Interviewer: What surface does the binder cover?

Designer: A patch of helices and connecting loops on the target, a lytic transglycosylase catalytic protein from Geovibrionaceae. Every structure and outcome we discuss is a model's prediction, and none comes from an experiment.

Interviewer: The target sequence is: MYHLAKHIVLVAGLGLVTSSDEEIDRLVLNASQKYGADPKLIHIMINVESKGRQFAISRTGAMGLMQVMPTTFFDIADGDPFLAEDNIDAGVRYFTTQYRRFKRIDLALAAYNAGPQRVKDGKVPDFGETRHYIKRIMDVYVNTD

The starting antibody Fv is: VH: QVQLQESGPGLVKPSETLSLTCTVSGFSVKYNDLHWVRQAPGKGLEWLGVIEDDGNTDYNTPFTSRLTISVDTSKNQFSLKLSSVTAADTAVYYCARMILLYFGHWGQGTLVTVSS VL: EIVLTQSPDFQSVTPKEKVTITCRASQSVSYNLHWYQQKPDQSPKLLIKHAKVLESGIPSRFSGSGSGTDFTLTINSLEAEDAATYYCQQSLEDPWTFGQGTKLEIK

Predicted complex (target, then binder):
Amino acid sequence: MYHLAKHIVLVAGLGLVTSSDEEIDRLVLNASQKYGADPKLIHIMINVESKGRQFAISRTGAMGLMQVMPTTFFDIADGDPFLAEDNIDAGVRYFTTQYRRFKRIDLALAAYNAGPQRVKDGKVPDFGETRHYIKRIMDVYVNTD
Amino acid sequence: QVQLQESGPGLVKPSETLSLTCTVSGFSVKYNDLHWVRQAPGKGLEWLGVIEDDGNTDYNTPFTSRLTISVDTSKNQFSLKLSSVTAADTAVYYCARMILLYFGHWGQGTLVTVSS
Amino acid sequence: EIVLTQSPDFQSVTPKEKVTITCRASQSVSYNLHWYQQKPDQSPKLLIKHAKVLESGIPSRFSGSGSGTDFTLTINSLEAEDAATYYCQQSLEDPWTFGQGTKLEIK
């Protein structure tokens, strides 16, 4: 949490400009190319996770555009979870780790939302929030051009 | 721009080892699952195997005793070795990058002919 | 191993026609089914991912449908450059498998 407190103070004290939509698009493309993901899917995840709000903090402490938990972020990254580049890089890396582990997009989304320990026996866990999360993302992903 | 390019000998004698290298640009082999797929002349696509981002390999069942896939992160390359080849191993060999469980990027392919 | 069976193996088609190619899986693969186009002497090119999602840069005359075991690739107004062999590929489980291919020729 000390990294969160530091970055909150920086943003509040300086009135820093958030990343533009064009910069977010570039960052999503770069991370997707780096880790092997579809930028379309990542944009949908960002919209579901934070509505594109770079400084979002959930009730449970999930941080930034891709709502990465502090323990996850600081296990895989050294940067700032409220800088768009660092958050997207960590979020895409974490997601692609889940899809390589579980070999299905619905299971990877379940692991991203609920934690990989909750994905057992090759099944999406029977949690309403997690099933709704997967449905929101997959309905847009498979049904939009 | 993402690019994969196969290289290696186009002619290999029976019983010898077929050896190919895929040179990658536009992404790092370090963070990716990297595959080999082949296509015998006039035939369909056959998955050979993968080297995953953690170095683990998985080979299609008919090839488990003859196939080795390896990676060289310093050169941004990965390689295929297929031992004890026969005429049945004559094919165009493709390297490919898997993205969300589909093959989003392919090399141009290289024909390898197994003949005396 | 999951077997993918395409139909037809071969089809001779006229420009501007609607063309349908099917892929049947030996067991459910959910949406883990992808379509590729391969022109002579070229590598495969991704058209449709996850049954229905059009790849960036692919013309909108191409579309995919289905889930589970029965999948369809549709070309709504065939163009001459669409003469190629089309493959489906499943990604539910190892080994990754491809359909046998459907060759389209222009009349």
């Amino acid at each position: 949490m000390y990294h969160l407190a530091k970055h909150i103070v920086l943003v509040a004290g300086l009135g820093l400009v958030t990343s533009s939509d064009e910069e977010i698009d570039r960052l999503v493309l770069n991370a997707s190319q780096k880790y092997g993901a579809d930028p379309k899917l990542i944009h949908i995840m960002i919209n579901v996770e934070s509505k594109g709000r770079q400084f979002a903090i959930s009730r449970t402490g999930a941080m930034g555009l891709m709502q990465v938990m502090p323990t996850t972020f600081f296990d895989i990254a050294d940067g700032d979870p409220f800088l768009a580049e660092d958050n997207i890089d960590a979020g895409v890396r974490y997601f692609t780790t889940q899809y390589r582990r579980f070999k299905r997009i619905d299971l990877a989304l379940a692991a991203y939302n609920a934690g990989p320990q909750r994905v057992k026996d090759g099944k999406v866990p029977d949690f309403g929030e997690t099933r709704h999360y997967i449905k929101r993302i997959m309905d847009v992903y498979v049904n939009t051009d | 721009q993402v690019q994969l390019q196969e290289s290696g000998p186009g002619l290999v004698k029976p019983s010898e080892t077929l050896s190919l290298t895929c040179t990658v640009s536009g992404f790092s082999v370090k963070y990716n699952d990297l595959h080999w797929v082949r296509q015998a002349p006039g035939k369909g696509l056959e998955w050979l195997g993968v080297i995953e981002d953690d170095g683990n390999t998985d080979y299609n069942t008919p090839f488990t005793s003859r196939l080795t896939i390896s990676v060289d992160t310093s050169k941004n390359q990965f390689s295929l070795k297929l031992s004890s080849v026969t005429a049945a191993d004559t094919a165009v060999y493709y390297c490919a990058r898997m993205i969300l469980l589909y093959f989003g990027h392919w090399g141009q392919g290289t024909l390898v002919t197994v003949s005396s | 191993e999951i077997v993918l069976t395409q139909s037809p193996d071969f089809q001779s088609v006229t420009p501007k026609e609607k063309v349908t190619i099917t892929c049947r899986a030996s067991q459910s693969v959910s949406y883990n089914l992808h379509w590729y186009q391969q022109k002579p002497d070229q590598s495969p090119k991704l058209l449709i991912k996850h049954a229905k999602v059009l790849e960036s840069g692919i013309p909108s005359r191409f579309s995919g449908s289905g889930s589970g075991t029965d999948f369809t690739l549709t070309i709504n107004s065939l163009e001459a450059e669409d003469a190629a062999t089309y493959y489906c590929q499943q990604s539910l489980e190892d080994p990754w498998t491809f359909g046998q291919g459907t060759k389209l020729e222009i009349k």

H: and L: mark its heavy and light chains, each numbered sequentially, and target residues have no prefix. What happens with H:N32L + H:L100S?

Designer: H:N32 grazes K34, Y35 and G36, while H:L100, in CDR-H3, lies against A37, D38, F95, Y99 and I105. The pair is strongly disfavored by the calculation, and no reliable pose emerges. Serine may be too small there, but either edit could be responsible.

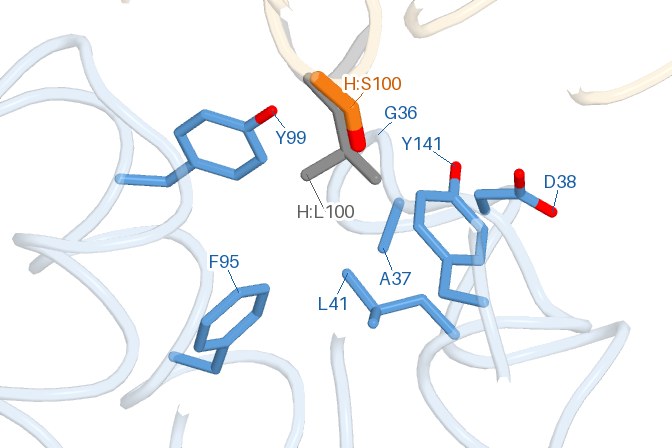
H:L100S near A37, D38 and Y99, with the old side chain gray, the new one orange and target residues blue. In every panel, a dashed line is a polar contact in that particular model; some don't hold up in repeat predictions, and the text doesn't count them.

Interviewer: And H:L100Q alone, replacing that same leucine?

Designer: The predicted effect is positive, making this the current lead. Glutamine keeps the packing with A37, D38 and Y99 and hydrogen-bonds to the D38 backbone. That bond plausibly outweighs the lost contact with F95 and I105.

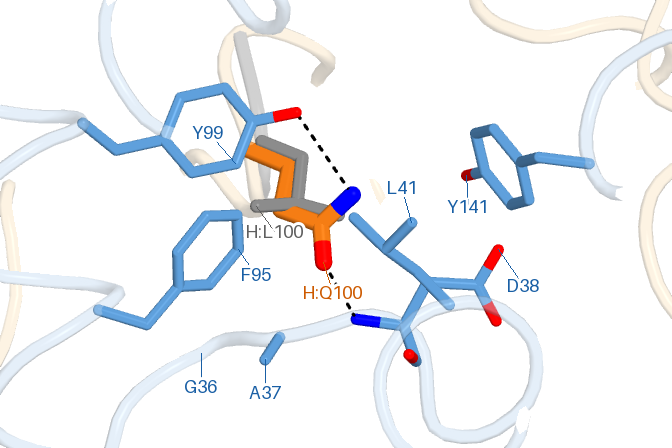
H:L100Q beside A37, D38, F95 and Y99.

Interviewer: What about H:Q100L + L:V53M?

Designer: H:Q100 makes that backbone bond, and L:V53, in CDR-L2, rests on Y141 and V142. This variant is expected to be a much weaker binder, with no dependable placement. Since the starting design accommodates leucine, suspicion falls on the longer methionine.

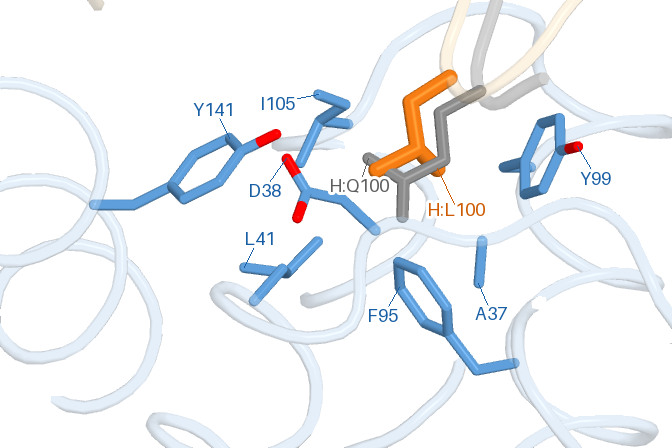
H:Q100L among D38, F95, Y99 and I105.

Interviewer: How does H:Q100D + L:L92Y fare?

Designer: It replaces the same glutamine and a CDR-L3 leucine lying against R104. It is predicted to be neutral, so the current lead stays. Aspartate keeps the D38 backbone bond, tyrosine hydrogen-bonds to R104, and further bonds form to Y99 and K103. Extra hydrogen bonds need not bring a net gain, perhaps because polar groups must shed water to form them.

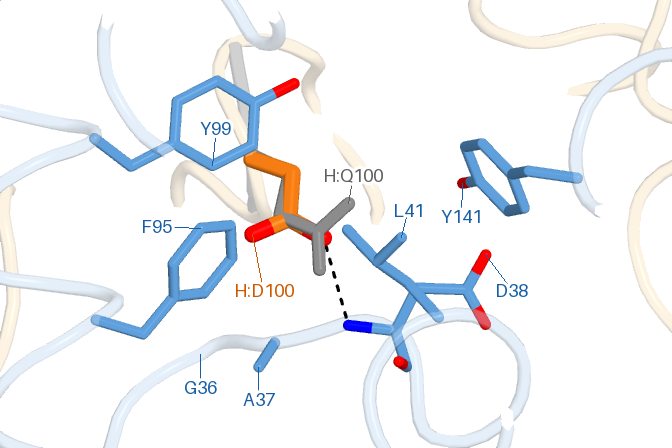
H:Q100D near A37, D38 and Y99.

Interviewer: And H:Q100D + L:V53I?

Designer: The glutamine's partner here is the valine on Y141 and V142. The predicted effect is negative. Isoleucine keeps both contacts, and aspartate still bonds to the D38 backbone but now sits near that residue's negative charge. Repulsion may contribute, as may isoleucine's bulk.

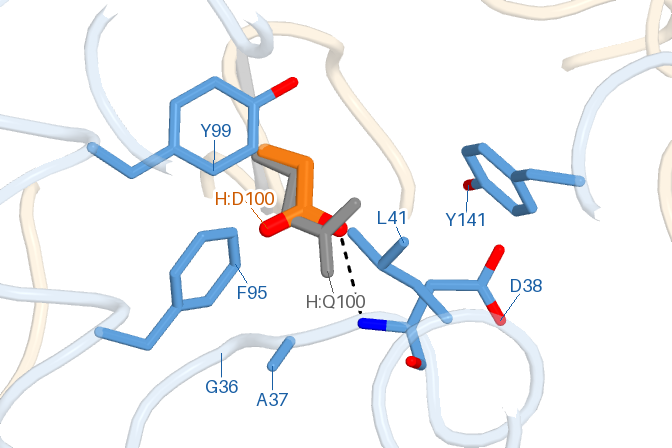
H:Q100D with D38, Y99 and Y141.

Interviewer: What does H:Y31L + L:L54F do?

Designer: H:Y31, in CDR-H1, leans on Y35 and bonds to R100 through its backbone, while L:L54 has no lasting target contact. The calculation disfavors the pair. Leucine keeps the backbone bond but loses Y35, and phenylalanine only brushes D145. Lost aromatic packing is a plausible cause.

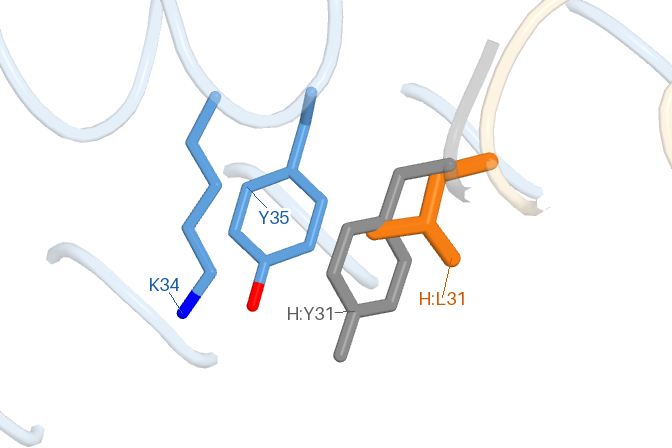
H:Y31L beside K34 and Y35.

Interviewer: And H:Y31N + L:K52N?

Designer: That changes the same tyrosine and a CDR-L2 lysine resting on V142. It is predicted to be strongly deleterious, and the pose is uncertain. Short, polar asparagines may cover these surfaces poorly, though their effects cannot be separated.

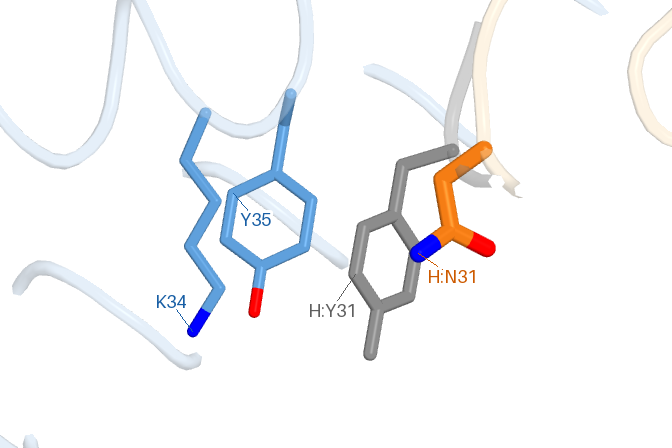
H:Y31N beside K34 and Y35.

Interviewer: What about L:K52L by itself, at that V142 contact?

Designer: It is expected to be a weaker binder. Leucine still meets V142, but the backbone bond from H:G26 to Q33 disappears elsewhere. The local contacts don't explain the result.

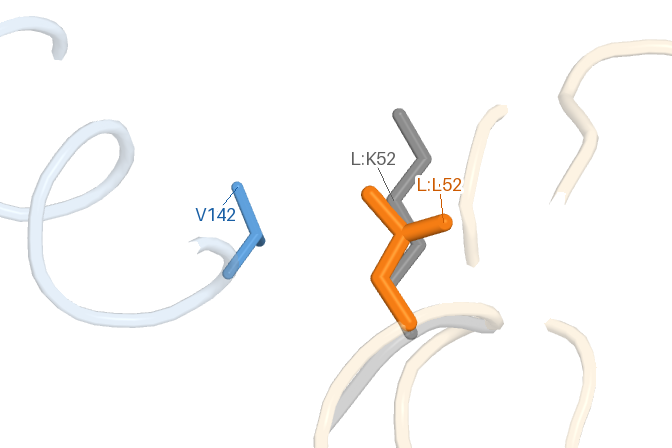
L:K52L next to V142.

Interviewer: And H:M98L + L:K52L?

Designer: The lysine touches V142, while H:M98, in CDR-H3, has no steady partner on the target. The pair is favored by the calculation and becomes the current lead. L:L52 keeps V142 and H:L98 skims G36. H:Q100 gains a backbone-to-backbone bond with G36, and L:N32 bonds to the K103 backbone. Comparison with the previous trial credits H:M98L, which may reposition the loop.

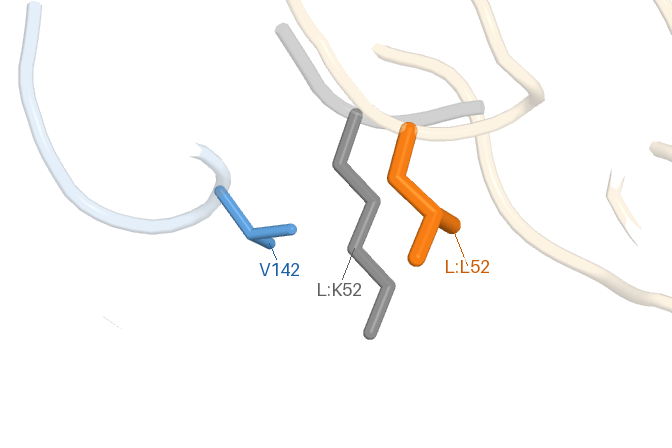
L:K52L with V142.

Interviewer: What comes of H:D33H + H:F103L?

Designer: H:D33, in CDR-H1, forms a salt bridge with R100, and H:F103, in CDR-H3, makes no stable target contact. The pair is predicted to be beneficial, and both edits carry forward. Histidine packs against R100, while leucine stays off the target. A ring may suit arginine's flat end, or the gain may come indirectly from H:F103L.

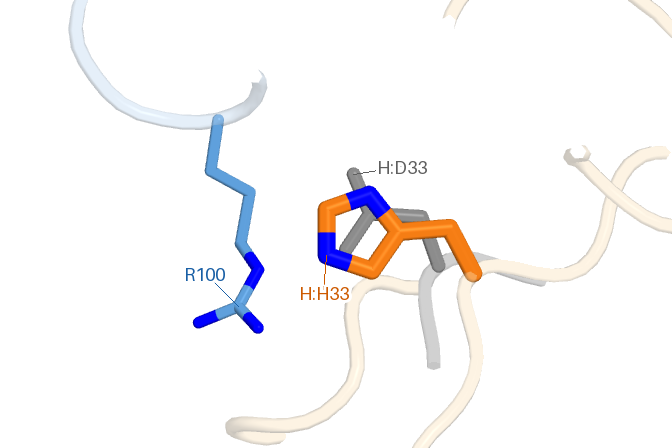
H:D33H beside R100.

Interviewer: And H:L34F + L:D94E?

Designer: Neither old residue, in CDR-H1 and CDR-L3 respectively, consistently meets the target. The predicted effect is positive, so both edits join the current lead. Phenylalanine makes no steady contact either, and glutamate just reaches K103. The contacts explain little, though charge attraction or better internal packing is possible.

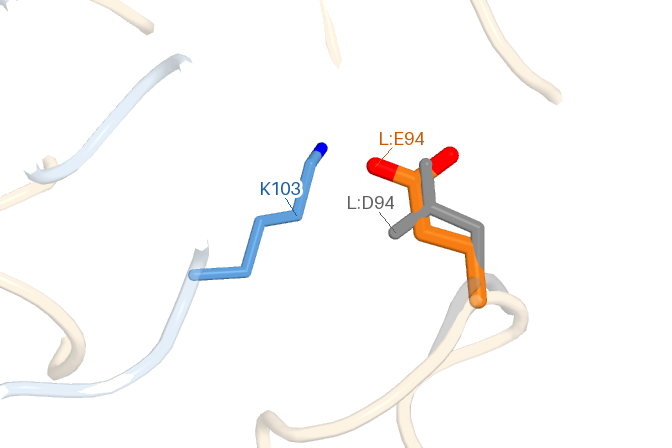
L:D94E near K103.

Interviewer: How about H:D53S + H:Q100R?

Designer: H:D53, in CDR-H2, salt-bridges to R100, and H:Q100 by now hydrogen-bonds with G36, D38, Y99 and Y141. The calculation heavily disfavors this pair and gives no trustworthy pose. Arginine may overfill the glutamine's site, while serine cannot supply the salt bridge.

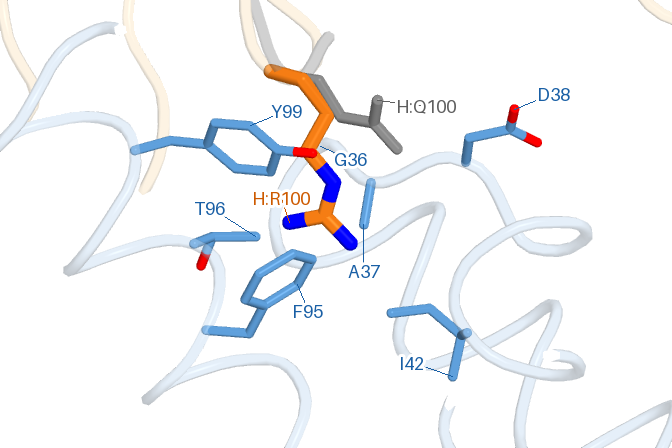
H:Q100R laid onto the earlier design's pose, near G36, D38, F95 and Y99.

Interviewer: And H:H33D + H:R97L?

Designer: H:H33 packs and hydrogen-bonds with R100, and H:R97, in CDR-H3, bonds to the Q33 backbone. The predicted effect is negligible, so neither edit is kept. Aspartate regains its R100 salt bridge as H:D53 loses its own. Leucine lets go of Q33, but H:F27 settles against that residue and H:N32 bonds to the G36 backbone. Gains and losses seem to cancel.

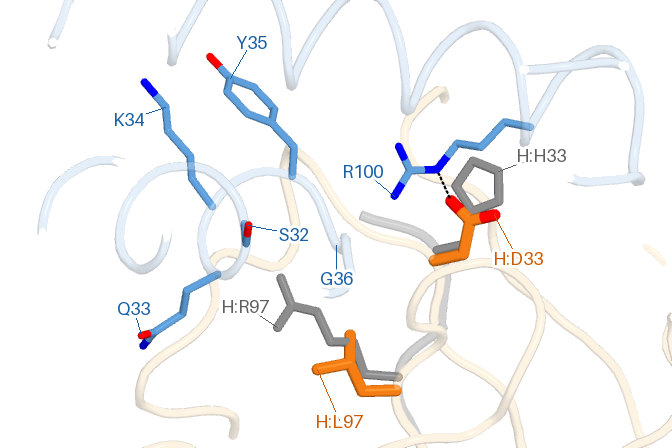
H:H33D + H:R97L with Q33, G36 and R100.

Interviewer: What happens with H:N32Y + L:L52V?

Designer: H:N32 hydrogen-bonds to the K34 backbone, and L:L52 covers V142. The variant is expected to be a far weaker binder, with no convincing pose. Tyrosine may crowd the site, which would fit the trial containing H:N32L, although neither edit appears alone.

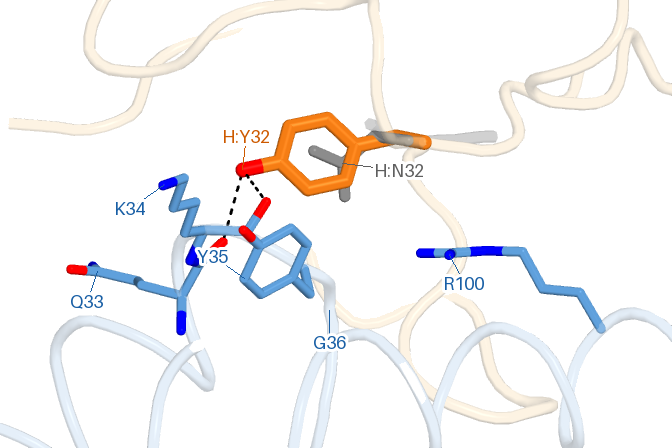
H:N32Y near K34, Y35 and G36.

Interviewer: And L:S30P + L:L92Y?

Designer: L:S30, in CDR-L1, grazes R104, and L:L92 lies against it. This is predicted to be neutral, leaving the current lead unchanged. Proline loses the contact and tyrosine scarcely reaches R104, suggesting a tolerant edge of the interface.

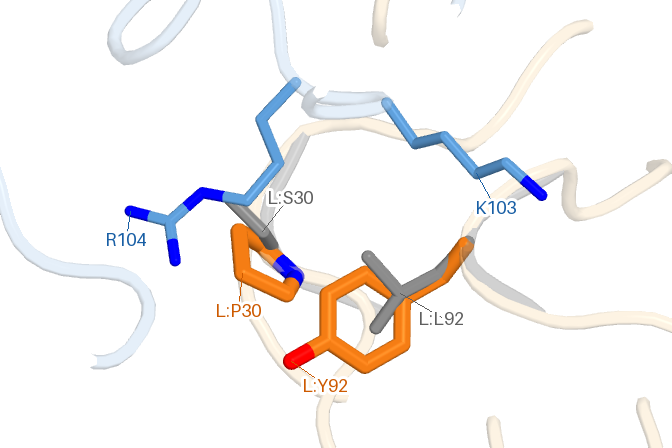
L:S30P + L:L92Y near K103 and R104.

Interviewer: Which design is best overall?

Designer: The one carrying H:D33H + H:L34F + H:M98L + H:L100Q + H:F103L + L:K52L + L:D94E. It is expected to be a much stronger binder than the start, and its interface is confidently predicted.

Its sequence is: VH: QVQLQESGPGLVKPSETLSLTCTVSGFSVKYNHFHWVRQAPGKGLEWLGVIEDDGNTDYNTPFTSRLTISVDTSKNQFSLKLSSVTAADTAVYYCARLIQLYLGHWGQGTLVTVSS VL: EIVLTQSPDFQSVTPKEKVTITCRASQSVSYNLHWYQQKPDQSPKLLIKHALVLESGIPSRFSGSGSGTDFTLTINSLEAEDAATYYCQQSLEEPWTFGQGTKLEIK

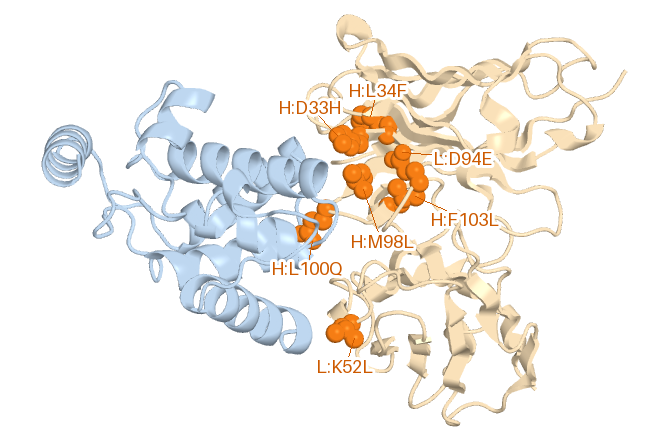
The final complex, with the target pale blue, the binder pale orange and side chains that differ from the start as orange spheres.

Interviewer: So what does this target want from a binder?

Designer: The predictions favor an uncharged polar side chain at the center, where H:Q100 bonds to the G36 and D38 backbones and to Y99 and Y141. Hydrophobic H:I99 and H:L101 pack on either side, and H:L98 appears to help indirectly.

Around K34 and Y35, they favor aromatic H:Y31 and small, polar H:N32. The target's basic residues take a mix of charge and packing: H:H33 and acidic H:D53 at R100, acidic H:E52 at K103, and the more replaceable L:L92 at R104. L:K49 pairs with D38, while aliphatic L:L52 and L:V53 cover the Y141 and V142 patch, although that leucine is favored only in designs with H:L98.

Mostly on the evidence of paired edits, the predictions suggest avoiding serine or arginine in place of H:Q100, bulkier replacements for H:N32 or L:V53, and loss of the H:Y31 ring.